Swapping side chains on a minibinder for an archaeal Lrp/AsnC regulator

The target, an archaeal transcriptional regulator of the Lrp/AsnC family, has this sequence: MKNDPHDLALLELLKIDSRASVTSIAEKLGLARVTAHDRIAKLKRDGIIQRFTVDLNARAMGYELRAFIFARCERGNIDRRDIATKMCELPFVVRCNVIAGDWDLLIEVVSPSMDSLGDAILDELSKVGGIANTQTMVSFYDYAGKASSLR

The starting design is a 67-residue minibinder: HPLTFKERQEIYLKAAKELAEELREILRKAENGEIDVSDDEIFELESELEQVENLIKLFEFWIKRSQ

Folding the sequences together gives this model.
């Protein structure tokens, strides 16, 4: 399957301005309007484009704290993937990874403060169930890499 | 006096709910054939609605816990 340079350029433009209309994208890339529409539609059908979003500055919105929670699941008949899915239903969870090693999950969260985070962990993670213990690491500074749009 | 965290979130929540209602109405009209909207435009609108709905949940969660 070929990587058409116009498809790659369209993906880069979408990362910069996810609210751009098809017409605006075609004009910026010098493509005919119909061609840009067809290329975007193909990327959607192929599952390359999963959704359009904007990046939001969590700190500017009052969420002063970003943290990473390492979680170990309880032993027994626990499916880590089911727990991770449930963690992603929590409103303050940005991402959850099932990881290899001594920990089972890595959970990225946002919170207005350390106190609020501690309370939310105690309340909400216990409701999900299946978590044996956790270790929370607070992020001081976060930087988005160039590949941050890859899910 | 500057707005509190809770007051700021309440402003965001109101704006987000209004936007979500607008997006739902546009999508409803497209579904009913009342407006001519392409599949690509529907995809963009659905993506935006999903993000706004998740932001509404985020704002509601932390507003509740600010009391």

The binder's first helix meets the target around M61, G62 and Y63. Its second helix runs from target H37 and K44, along the strand at R51 to V54, to a patch that includes P91, F92, P112 and A120. All structures and outcomes here are a model's predictions, untested by experiment. Each candidate is compared with the parent sequence, the best design up to that point.

1. The candidate swaps Q to I at position 9 in the first helix, and K to H at 57 and L to F at 58 in the second. It is predicted to bind far worse, so the parent stays. In the parent, Q9 hydrogen-bonds to target Y63 and the M61 backbone, K57 touches target P91, and L58 rests on target Y63 and F92. Isoleucine cannot make those side-chain bonds, and phenylalanine may crowd its site, but the model finds no reliable pose and no swap can be singled out.

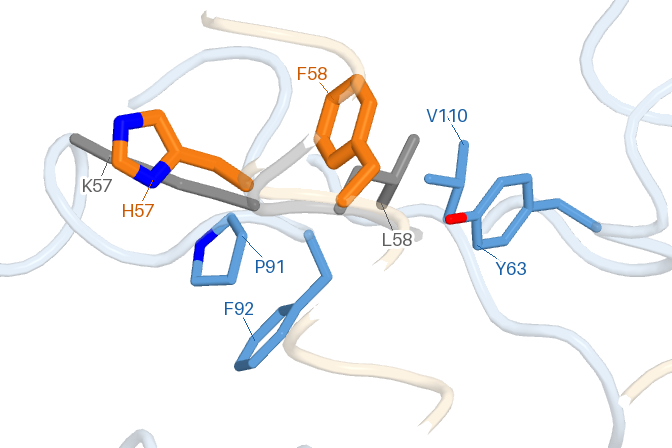
L to F at 58 and K to H at 57 near target Y63, P91 and F92, with old side chains gray, new ones orange and target residues blue. Dashes in these pictures mark polar contacts in a single prediction; only those that persist from model to model count as bonds in the text.

2. F to V at position 5, early in the first helix, is computed to be strongly unfavorable and is dropped. The F5 ring lies against target G62, Y63 and P112; with valine, the binder has no dependable placement. A short, branched side chain probably cannot cover that surface.

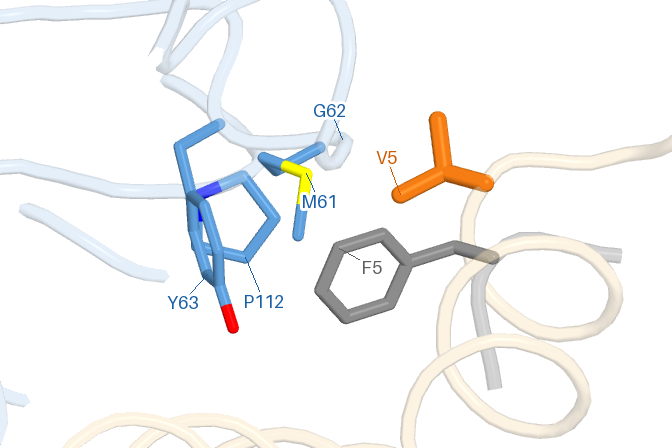
F to V at 5, beside target G62, Y63 and P112.

3. With E to R at position 44, in the second helix, the design is predicted to bind better and becomes the parent. Arginine keeps glutamate's contact with target F52 and adds a hydrogen bond to the target S18 backbone. Its long reach and donor groups plausibly suit this loop. Elsewhere, binder Q51 gains a bond to target T53, while binder R8 and D40 lose theirs to target A60 and H37.

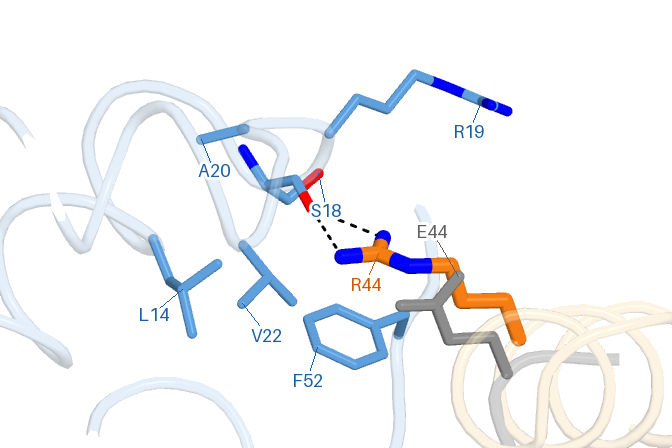
E to R at 44, with target S18, R19, A20 and F52.

4. E to Q at position 48 and K to A at 57, both in the second helix, are together predicted to be advantageous, and both carry forward. Position 48 only grazes target F52 before and after, and alanine retains little of lysine's contact with target P91. The contacts do not explain the gain.

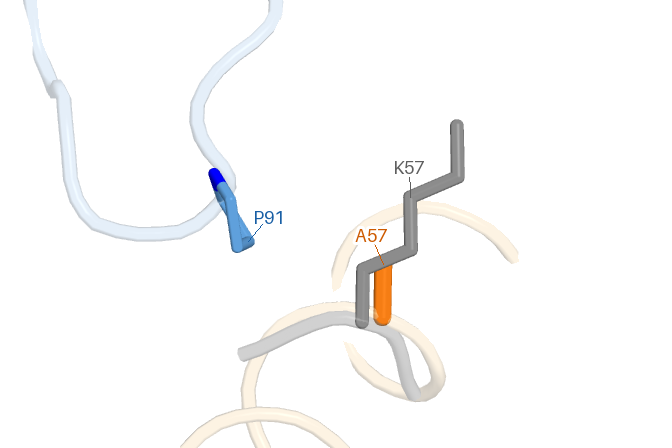
K to A at 57, next to target P91.

5. This candidate combines Q to L at position 9, F to L at 43 and S to E at 47. By the model it is much less likely to bind, and it is discarded. Besides the hydrogen bonds of Q9, it gives up the F43 ring, which spans target K44 and I49 to F52, and the small S47, which bonds to the target F52 backbone. Glutamate may be too long to sit so close to the strand, but no trustworthy pose emerges to show which change matters.

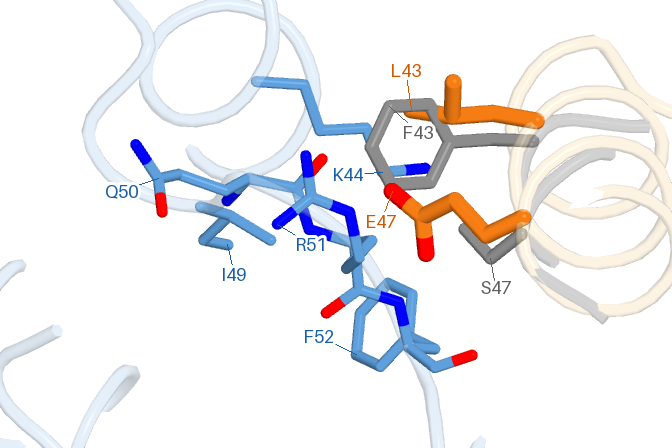
F to L at 43 and S to E at 47, laid onto the parent's pose near target K44, R51 and F52.

6. Along the second helix, the swaps are R to Y at position 44, E to K at 50 and Q to N at 51. The set is predicted to be very damaging and is not kept. Tyrosine touches target S18 and F52 but lacks arginine's backbone bond. K50 replaces a salt bridge to target R51 with a like charge. The shorter N51 bonds to target T53 and the F52 backbone, no longer to V54. Any of these could contribute.

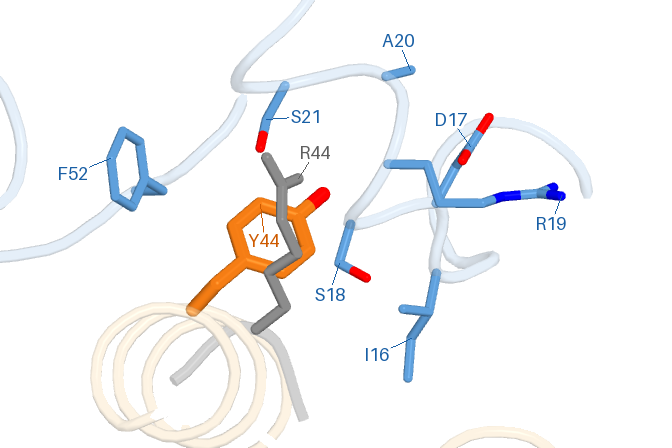
R to Y at 44, near target S18 and F52.

7. S to D at position 38, in the loop between the helices, joins D to L at 40 and V to T at 52 in the second helix. The model finds this candidate more likely to bind, making it the new parent. L40 trades a salt bridge with target K44 for nonpolar contact with target V22, I40 and F52, and binder R44 now also lies against target R19. D38 only brushes target V22 and R33, and position 52 has no stable contact either way. Covering the hydrophobic patch is an appealing explanation, though the leucine is not tested alone.

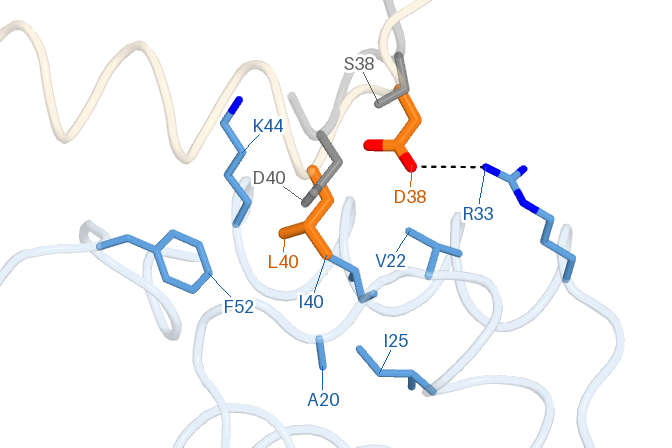
D to L at 40 and S to D at 38, with target V22, R33, I40 and F52.

8. W to M at position 62, late in the second helix, is predicted to be tolerated without a clear gain, so the parent stays. Methionine keeps tryptophan's contacts with target Y63 and P112 but loses S116, A120 and I121. Binder R65 picks up A120 and a bond to the target D119 backbone, which may compensate.

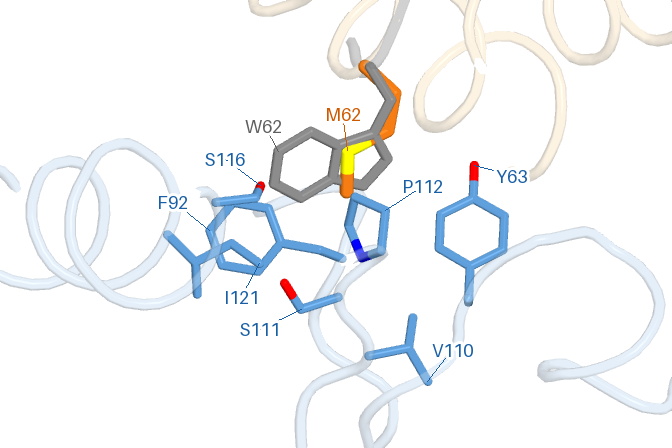
W to M at 62, among target Y63, P112, S116 and I121.

9. Pairing I to V at position 42 with W to M at 62 leaves predicted binding about the same, and neither is adopted. Position 42, in the second helix, makes no lasting target contact with either side chain. M62 again holds target Y63 and P112, suggesting that the full tryptophan ring is dispensable.

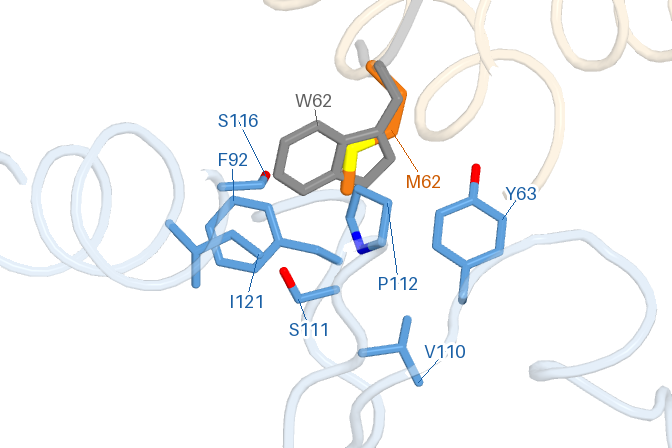
W to M at 62, with target Y63, F92 and P112.

10. E to P at position 41, near the start of the second helix, is computed to be unfavorable, and glutamate stays. Its salt bridge with target R19 disappears, and binder F43 loses touch with target Q50. Proline has neither a charge nor a backbone NH, so the cost could reflect the lost ion pair, an altered helix or both.

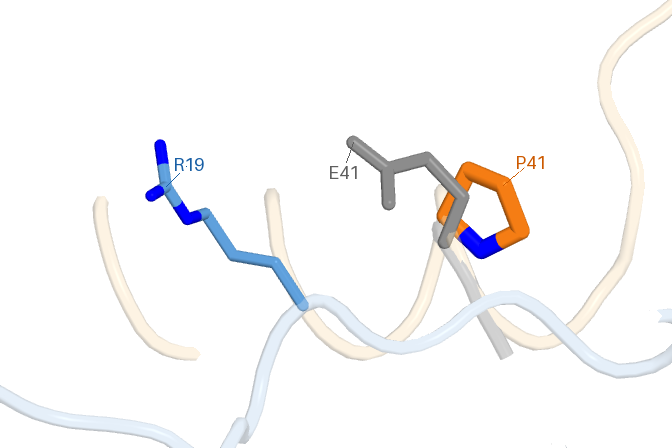
E to P at 41, beside target R19.

11. The candidate carries L to A at position 19, W to M at 62 and R to H at 65. The model sees little change in binding, and the parent is retained. Position 19, in the first helix, has no regular target contact, and M62 behaves as before. H65 gives up arginine's salt bridge with target E124 and leans on A120, while binder E46 pairs with target K44. The E124 bridge appears replaceable in this combination.

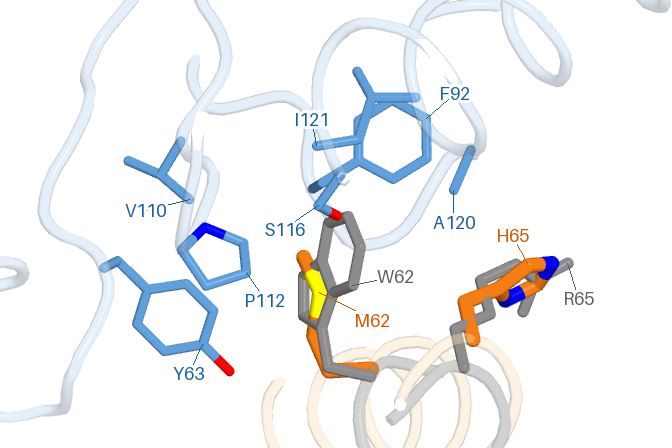
W to M at 62 and R to H at 65, near target Y63, P112 and A120.

12. With F to I at position 5 and F to Y at 43, the design is predicted to bind much worse and is set aside. I5 loses the ring's hold on target G62, Y63 and P112. Y43 stays against target K44, I49 and F52 and adds bonds to the target I49 and Q50 backbone. Given the valine result, position 5 is the likelier cause, though tyrosine's own effect is unknown.

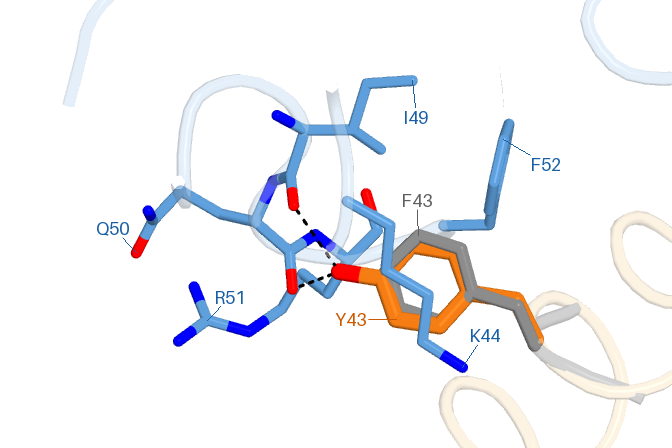
F to Y at 43, with target K44, I49, Q50 and F52.

13. F to Q at position 5, F to A at 43 and R to Y at 44 are predicted to be severely damaging together, and none carries forward. Q5 bonds to the target G62 backbone but loses the ring's packing. A43 reaches only target K44 and F52, and Y44 lacks arginine's bonds to the target S18 and A20 backbone. The binder shifts on the target, perhaps because anchors on both helices change at once.

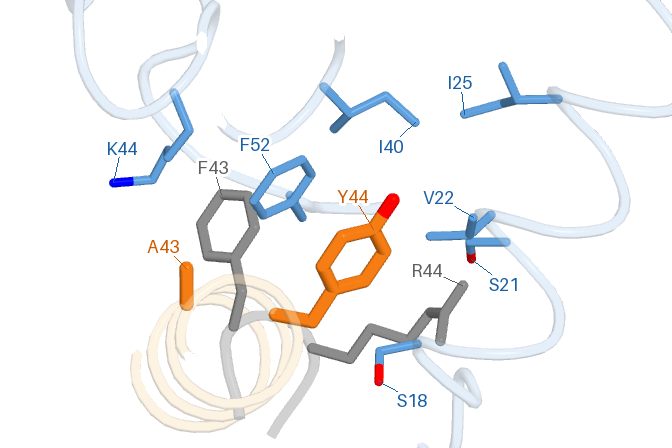
R to Y at 44 and F to A at 43, near target S18, K44 and F52.

14. N to D at position 54, midway along the second helix, is computed to be roughly neutral, so the parent stands. Neither side chain engages the target steadily, which probably leaves the new charge with little to attract or repel.

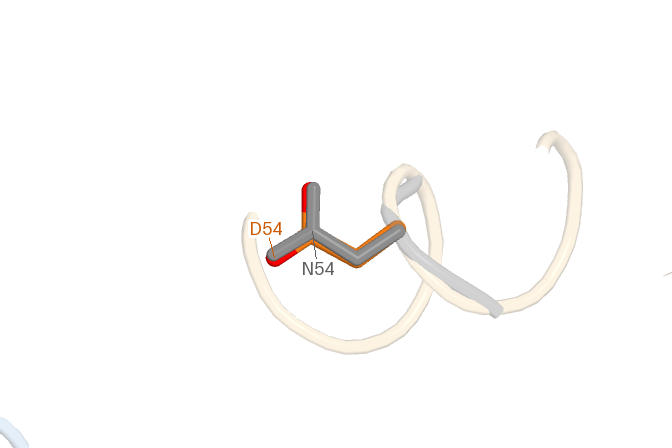
N to D at 54, with no target residue close enough to be drawn.

15. The swaps are R to W at position 8 in the first helix, with D to E at 39 and F to Q at 59 in the second. The result is far less likely to bind, by the model, and is dropped. W8 loses arginine's faint contact with target G62, and E39 touches target H37 without aspartate's hydrogen bond. Q59 abandons phenylalanine's packing on target M61. Binder F5 and Q9 also lose contacts, suggesting that the combination unsettles the region around target M61 to Y63.

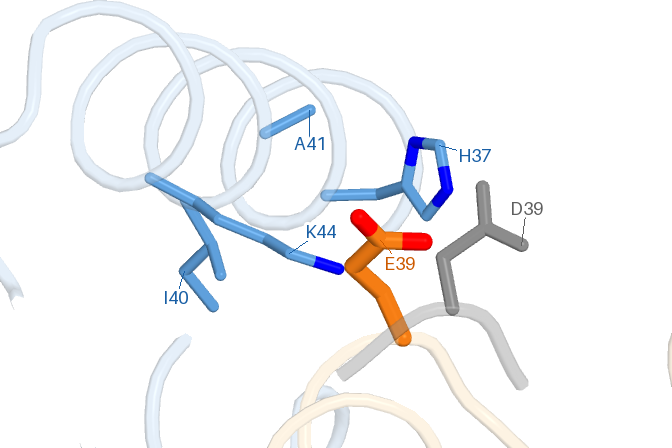
D to E at 39, beside target H37.

16. L to S at position 55 and L to P at 58 give a candidate that is predicted to bind worse, and the parent is kept. S55 loses leucine's contact with target L56, while P58 touches target P91 in place of Y63 and F92. Binder Q9 and Q51 lose their backbone bonds to target M61 and V54. Reduced hydrophobic cover and a mid-helix proline are both plausible causes.

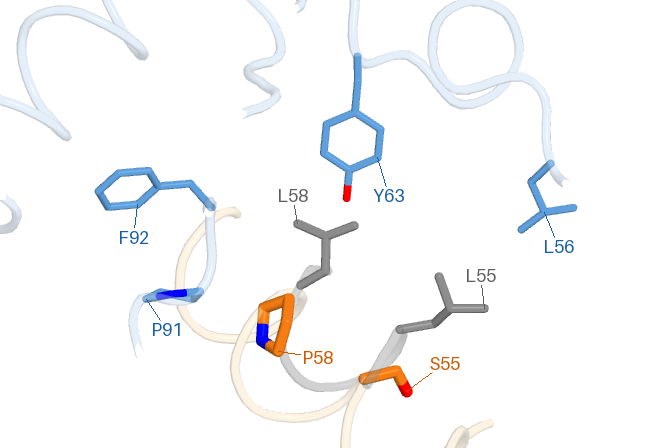
L to P at 58 and L to S at 55, with target L56, Y63, P91 and F92.

The best design is candidate 7, which is predicted to bind far better than the start and has a confidently modelled interface. It carries S to D at 38, D to L at 40, E to R at 44, E to Q at 48, V to T at 52 and K to A at 57.

Its sequence is: HPLTFKERQEIYLKAAKELAEELREILRKAENGEIDVDDLEIFRLESQLEQTENLIALFEFWIKRSQ

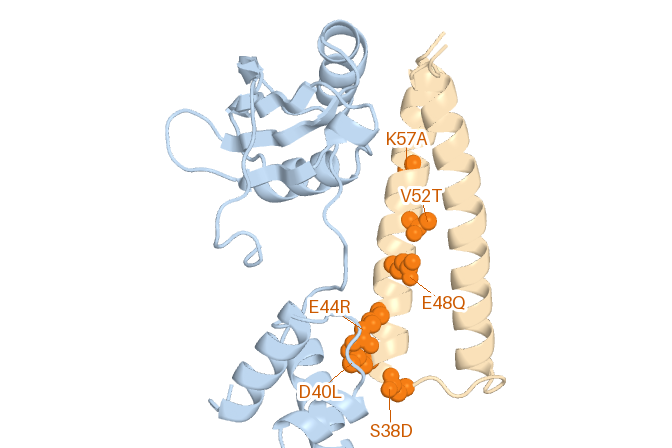
The final complex, with the target pale blue, the binder pale orange and side chains that differ from the start as orange spheres.

Against this target, the predictions favor hydrophobic anchors flanked by hydrogen bonds to the target backbone. The clearest evidence, from single swaps, supports phenylalanine at binder position 5 on target G62, Y63 and P112, arginine at 44 reaching the target S18 to A20 loop, and glutamate over proline at 41, opposite target R19.

Combined swaps give weaker support to leucine at binder position 40 on target V22, I40 and F52, phenylalanine at 43 along target I49 to F52, and nonpolar side chains at 55, 58 and 59 on target L56, Y63, F92 and M61. They also favor keeping binder Q9, S47 and Q51, which bond to the backbone of target M61, F52 and V54. Position 62 accepts tryptophan or methionine, and 19, 42, 54 and 65 tolerate the changes tried. The predictions argue against smaller or polar residues at 5, prolines in the second helix and, less certainly, a positive charge at 50 facing target R51.